Designing a minibinder against a bacterial CMD domain protein

The target is a bacterial CMD domain protein: MTIFETTALQISGISETSKIGKIISKRSEIFKMSQKAENSVIFPRVCGAFPHELRAWIACYISKKANHIKLANKFLKNANKNATWTNPNCNTKIDLKILISFVDKVSNNTKDVEAKDITILQKAGLADEDIVRLCQLIAFVSFQIRVITGLELVNRGKNE

The starting binder is: MSEEQKEAIEKFLDDIEYQIKRFLDFKNSKDSSKEFIIKFLKSNGEDTEEAKERFEKEMEKLE

Computed backbone of the complex, before any changes:
């Protein structure tokens, strides 16, 4: 797989043949690691409390709230590809309002995150390992948005 | 491309490399305590935002 097929470089619009693309090719391992990380948080083999479709929806939500519509639409496609929201292997149900509140706080008000926020998730029925999985997902999407935004800035400077 | 512009891009790529390695360390950890999770989230959020602001300021100077 070429790194120019990764989410970060596709969404940023950086082509392999561009001057910036050639510089990035010398640091390809960064983008390989980032794409593996994306796949592991969106499409893990073991879903726990969060099936692939729900993970993609959360990623879309975070991207929309950050006003990155192109990235949000990419995640939305994967959320739409799986119409079976009633996965019988998902034994944990969480109140969506509680989930969204936590996602918003971690992604937009990170400095205010406290132990009580984790306790709320535990009381809502999430096991500790699923809370970790949720935090990994949120942290990765926030990281990816900042990567893409920085790459867009680099790419814009070349075009202007 | 100016040499200053190349240096800013390389620093940005170094920051990304640091952040993805920290994320992978978090992902590979077996610790699920509230203290560990909150420490990671706060540290990761602060480091990422600071790096982004530094890079944006550097690119503005080069415009």
């Amino acid at each position: 797989m070429t790194i120019f097929e990764t989410t970060a470089l596709q969404i940023s619009g950086i082509s392999e043949t561009s001057k910036i693309g050639k510089i990035i090719s010398k640091r390809s391992e960064i983008f390989k690691m980032s794409q593996k990380a994306e796949n592991s948080v969106i499409f893990p083999r073991v879903c726990g409390a969060f099936p692939h479709e729900l993970r993609a929806w959360i990623a879309c939500y975070i991207s929309k709230k950050a006003n990155h519509i192109k990235l949000a639409n990419k995640f939305l496609k994967n959320a739409n590809k799986n119409a079976t929201w009633t996965n019988p292997n998902c034994n944990t149900k969480i109140d969506l309002k509680i989930l969204i509140s936590f996602v918003d706080k971690v992604s937009n008000n990170t400095k205010d995150v406290e132990a009580k926020d984790i306790t709320i998730l535990q009381k809502a029925g999430l096991a500790d390992e699923d809370i970790v999985r949720l935090c990994q997902l949120i942290a990765f999407v926030s990281f990816q948005i900042r990567v893409i935004t920085g790459l867009e800035l680099v790419n814009r400077g070349k075009n202007e | 491309m100016s040499e200053e512009q190349k240096e800013a891009i390389e620093k940005f790529l170094d920051d990304i490399e640091y952040q993805i390695k920290r994320f992978l360390d978090f992902k590979n950890s077996k610790d699920s305590s509230k203290e560990f999770i909150i420490k990671f989230l706060k540290s990761n959020g602060e480091d990422t935002e600071e790096a982004k602001e530094r890079f944006e300021k550097e690119m503005e100077k080069l415009e």

Nothing here is measured in a lab; the structures and the outcomes are all computed predictions.

With the starting binder as the baseline, what do F12W, K42L and E63D do together? Predicted affinity is about the same, so the baseline stays. W12 keeps phenylalanine's contacts with the target's V147, G150 and L151, suggesting that either aromatic ring fits. L42 trades a hydrogen bond to the backbone of target V113 for contact with target K111, and position 63 hardly participates.

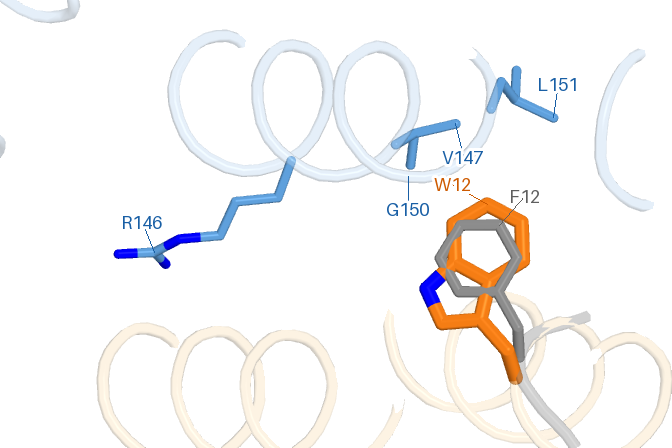
F12W is shown by target V147, G150 and L151, with the old side chain gray, the new one orange and target residues blue. Here and below, any dashes link polar atoms that lie close in one sampled model; the description keeps to bonds found in a majority of the models.

How does K42R fare? It leaves predicted affinity essentially unchanged and is not kept. Arginine preserves the positive charge and the hydrogen bond to the backbone of target V113.

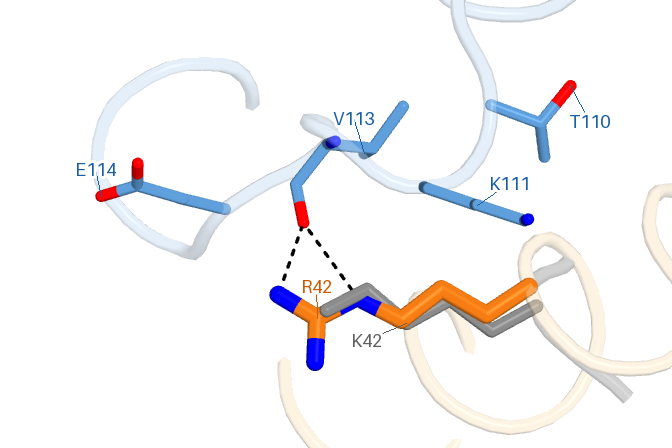
K42R is shown beside target K111, V113 and E114.

What follows from E10Y, F12I and E56Q? Predicted affinity is lower, and the variant is dropped. Y10 exchanges a salt bridge with target R27 for contact with target I23. I12 reaches target V154 in place of the V147, G150 and L151 patch, while Q56 only grazes target L153. Any of these changes could contribute.

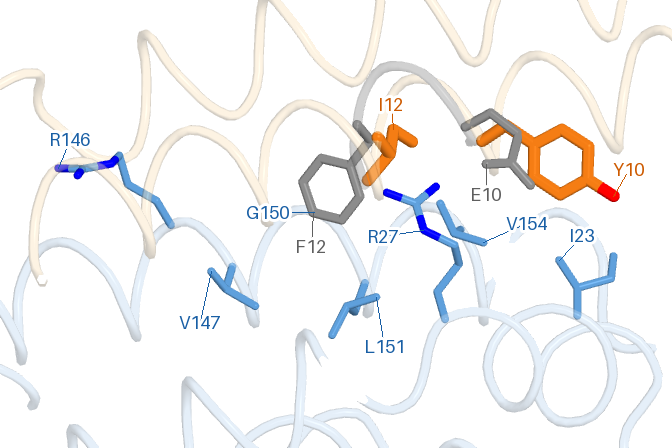
F12I and E10Y appear with target I23, R27, G150 and V154.

What about F12V alone? This substitution lowers predicted affinity and is discarded. Like isoleucine, valine leaves the target's V147, G150 and L151 for V154. Since tryptophan is tolerated, the likely lesson is that a broad ring covers this patch better than a short, branched side chain.

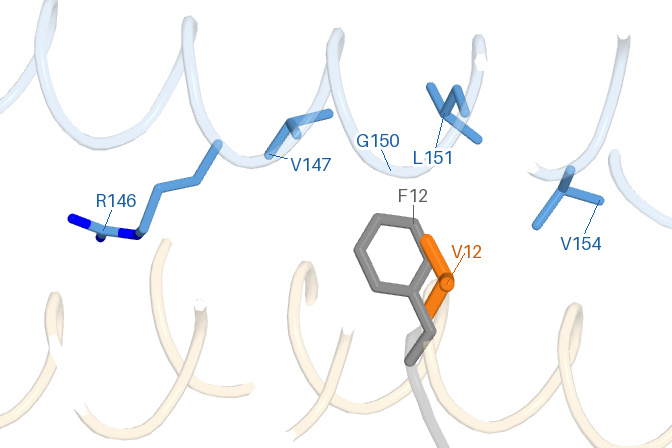
F12V appears with target V147, G150, L151 and V154.

How do L13W, I20Y and E49Q compare with the baseline? Predicted affinity is far lower, so none is kept. W13 adds contacts with target I24 and L151, Y20 adds hydrogen bonds to target S34 and Q144, and Q49 loses the salt bridge to target R146. The larger rings may crowd sites that were already filled, but their effects cannot be separated from that of E49Q.

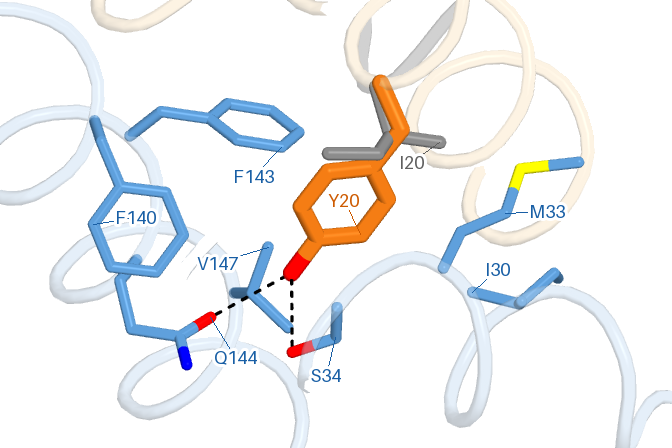
I20Y is drawn among target M33, S34, F143 and Q144.

How does a variant with F26L, L41M and K42G fare? It has lower predicted affinity, leaving the baseline in place. L26 loses phenylalanine's contacts with target C135 and Q136, M41 keeps target V106 but trades C135 for T110 and V113, and G42 gives up the hydrogen bond to the backbone of target V113. The binder also shifts on the target, and its K34 no longer bonds to target T119. The lost contacts may loosen its seating, but no single substitution can be blamed.

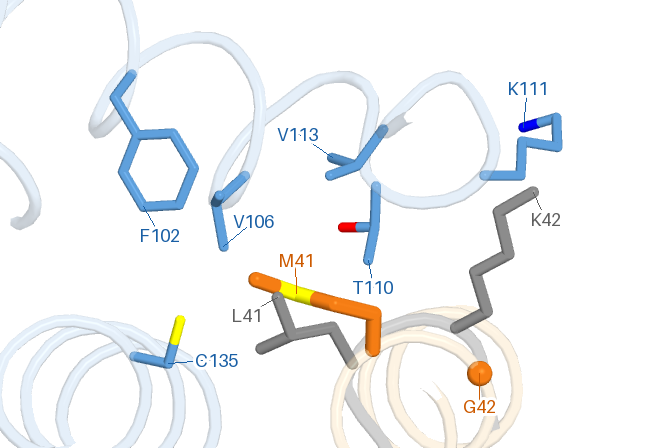
L41M and K42G are shown with target V106, T110, V113 and C135.

What does Q19E do? Predicted affinity holds level, and Q19 stays. The glutamate still lies against target F143 and adds a salt bridge with target R146. The cost of drawing water away from the charges may cancel their attraction.

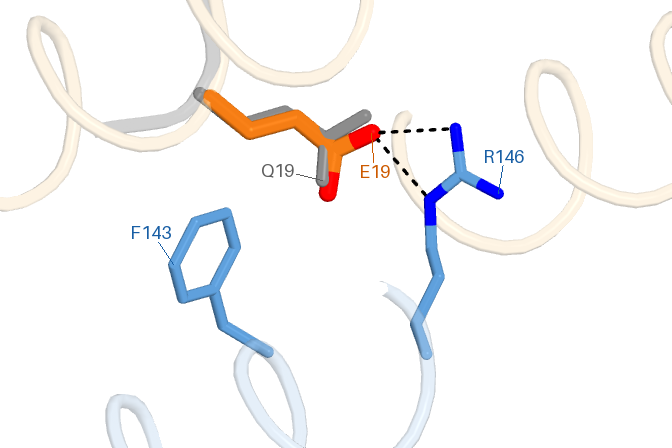
Q19E is drawn with target F143 and R146.

What happens with L13K, E17F and F23L? The variant has far lower predicted affinity and is set aside. In the baseline, L13 rests on the target's R27, I30 and F31, E17 pairs with its R27, and F23 nestles among its A37, Q136, A139 and F140. The variant cannot be placed reliably, so its contacts are unknown. A buried charge, a lost salt bridge and a missing ring are all plausible causes.

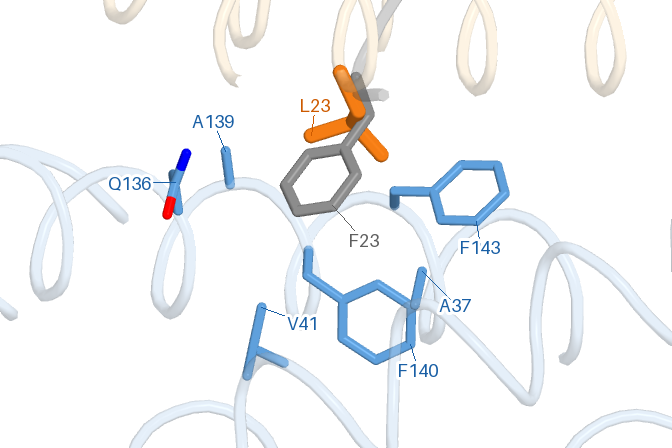
F23L is shown with target A37, Q136, A139 and F140.

What is the effect of E49L? Predicted affinity is higher, and this variant becomes the baseline. Leucine gives up the salt bridge with target R146 but still lies against that residue, while binder I37 and T48 gain contacts with target I118 and F143, respectively. Nonpolar packing along the arginine may suit this spot better than charge pairing; the earlier Q49 provides neither.

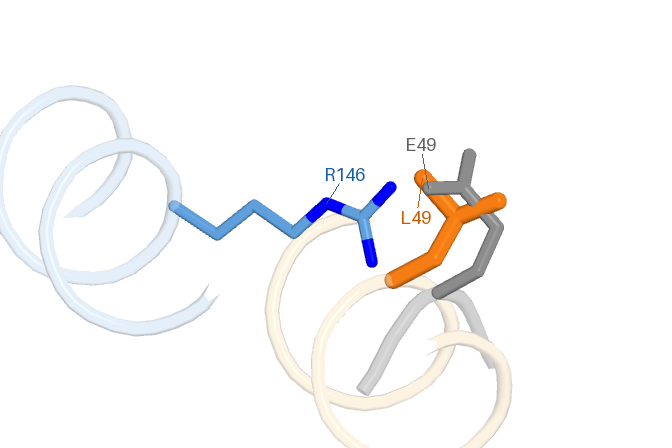
E49L is shown next to target R146.

Where do F23T, I37M and F55T lead? They give far lower predicted affinity and are not carried forward. T23 retains target F140 but loses the target's A37, V41, Q136 and A139. M37 leaves target I118 and C135 for I131, and T55 replaces packing against target G150 and V154 with a hydrogen bond to R146. Removing two aromatic rings probably leaves nonpolar surface uncovered, though no substitution is tested alone.

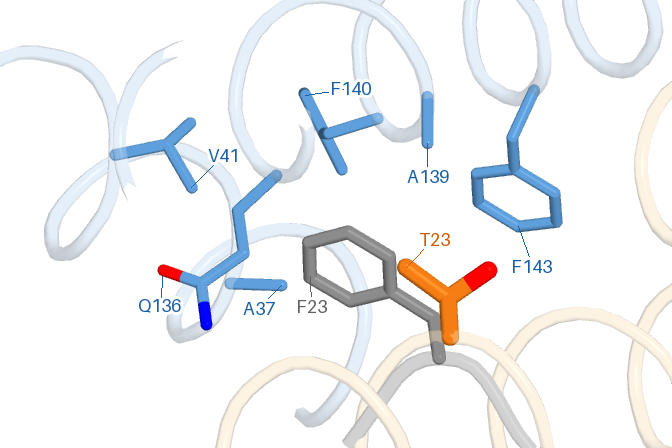
F23T appears among target A37, V41, Q136, A139 and F140.

How does the binder respond to I38V? Predicted affinity barely moves, and I38 is retained. The shorter valine keeps target V113 and E114 but no longer reaches A115 and I118, suggesting that those contacts matter little at this position.

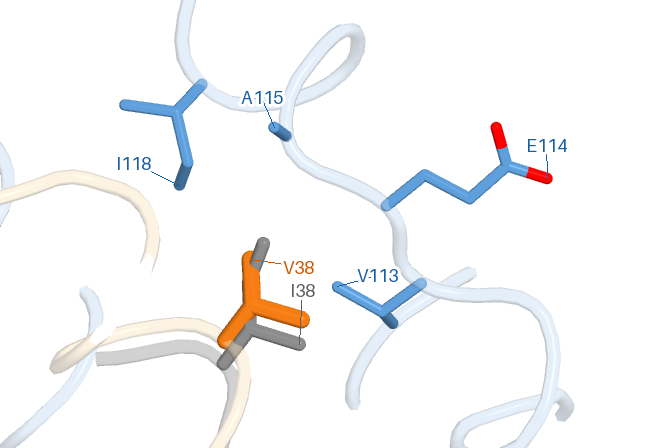
I38V appears beside target V113, E114, A115 and I118.

What does L41H bring? The result is far lower predicted affinity, so leucine stays. Histidine keeps target V106 and C135, adds A139 and hydrogen bonds to the C135 backbone, while binder L49 loses touch with target R146. The new bond probably cannot repay the cost of burying a polar ring in a nonpolar site.

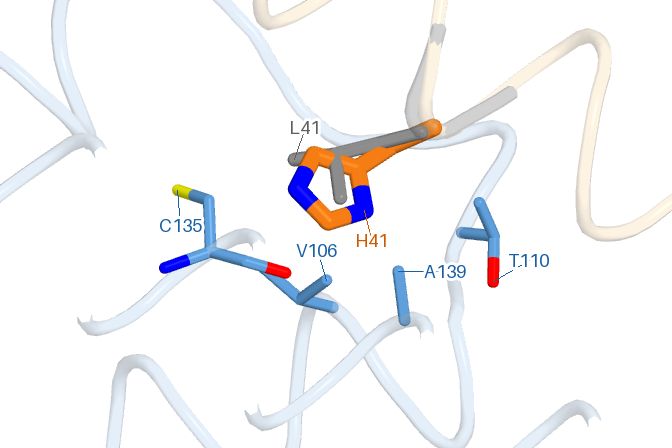
L41H is drawn with target V106, C135 and A139.

What does I37W do? Predicted affinity is lower, and the baseline stands. Tryptophan keeps target V132 but trades I118 and C135 for Q136. Nearby, binder K34 loses its hydrogen bond to target T119 and pairs with target D128, which suggests that the bulky ring forces a local rearrangement.

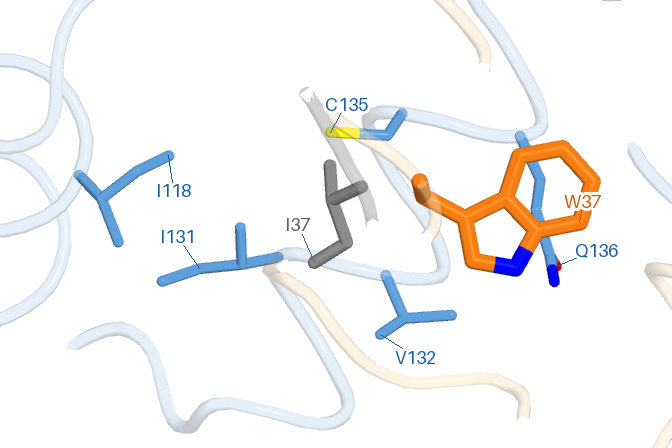
I37W is drawn among target I118, V132, C135 and Q136.

What comes of E63S? There is no appreciable change in predicted affinity, and E63 remains. This terminal glutamate only brushes target G157, and serine makes no lasting contact, so little seems to be at stake.

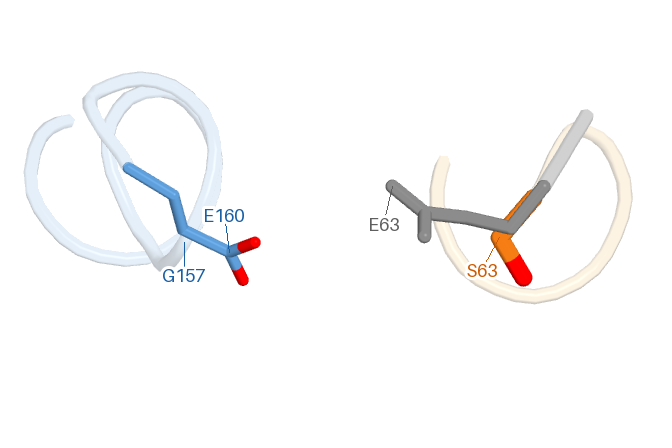
E63S is shown with target G157 and E160.

How does D14N compare? It roughly matches the baseline in predicted affinity and is not adopted. A salt bridge with target R27 becomes a hydrogen bond. Binder E10 and E17 also pair with that arginine, which may make the charge at position 14 dispensable.

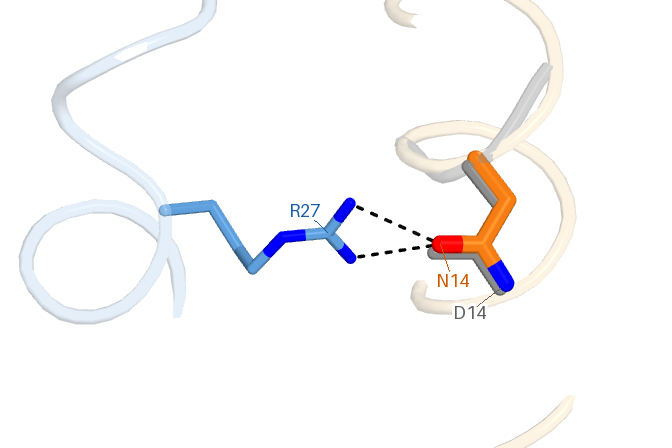
D14N is shown beside target R27.

What results from G45L? The variant has higher predicted affinity and becomes the baseline, carrying E49L with it. Glycine offers only a backbone hydrogen bond to target R146. Leucine keeps that bond and reaches the target's V106, T110, A139 and S142, apparently filling vacant space. It also tends to favor a helix more than glycine does.

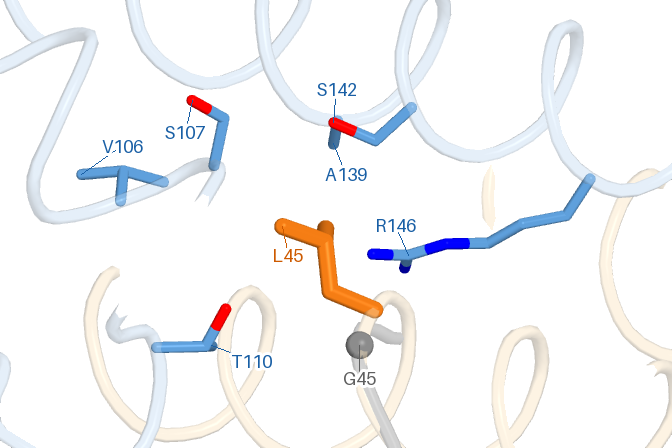
G45L appears among target V106, T110, A139, S142 and R146.

What do K6E, K27M and N44F do together? Predicted affinity is higher, and all three are kept. Where K6 has no lasting contact, E6 forms a salt bridge with target K19 and touches target I23. M27 gives up a hydrogen bond to target Q136, stays against the target's S40 and Q136, and adds V41. F44 lies against target A139 and F143, whereas asparagine only skims A139. Both charge pairing and nonpolar coverage may help, but the credit cannot be divided.

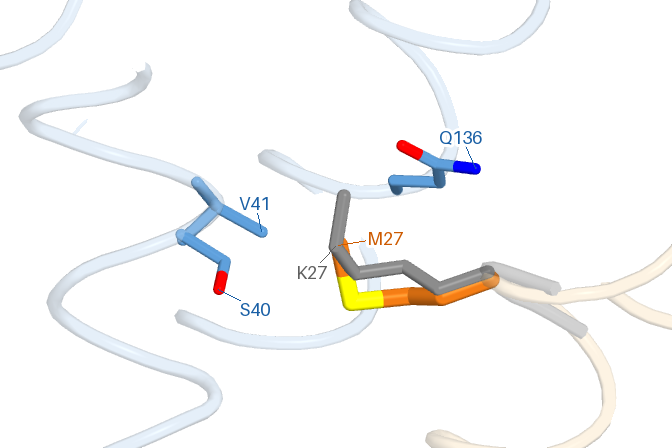
K27M appears with target S40, V41 and Q136.

The best design overall carries K6E, K27M, N44F, G45L and E49L, and its predicted affinity is far higher than that of the starting binder: MSEEQEEAIEKFLDDIEYQIKRFLDFMNSKDSSKEFIIKFLKSFLEDTLEAKERFEKEMEKLE

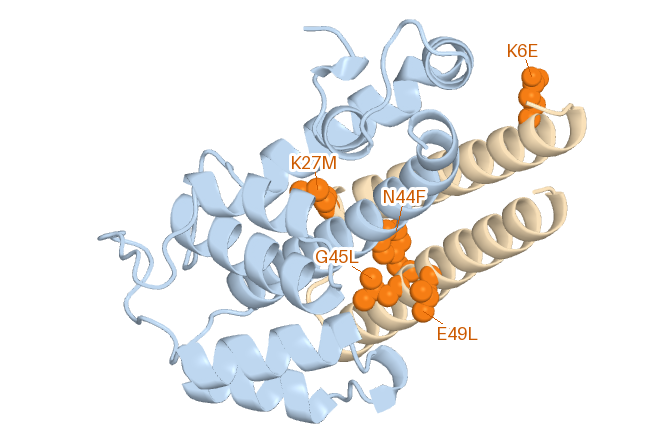
The final complex has the target in pale blue and the binder in pale orange, with side chains that differ from the start as orange spheres.

The predictions favor two helices presenting a broad, mostly nonpolar face to this target. Single substitutions give the clearest guidance on binder positions: an aromatic ring at 12 near target G150, isoleucine over tryptophan at 37, leucines at 41 and 45 against target V106, and leucine at 49 along target R146. Combined substitutions suggest, less firmly, keeping binder L13, I20, F23 and F55 and adding E6, M27 and F44. Acidic residues at binder positions 10, 14 and 17 meet target R27, though 14 can be neutral, and positions 19, 38, 42 and 63 tolerate some variation.

The predictions disfavor shrinking the aromatic anchors, forcing large rings into sites already filled by aliphatic side chains, and placing polar groups in the nonpolar core. An added hydrogen bond or salt bridge does not by itself promise higher predicted affinity.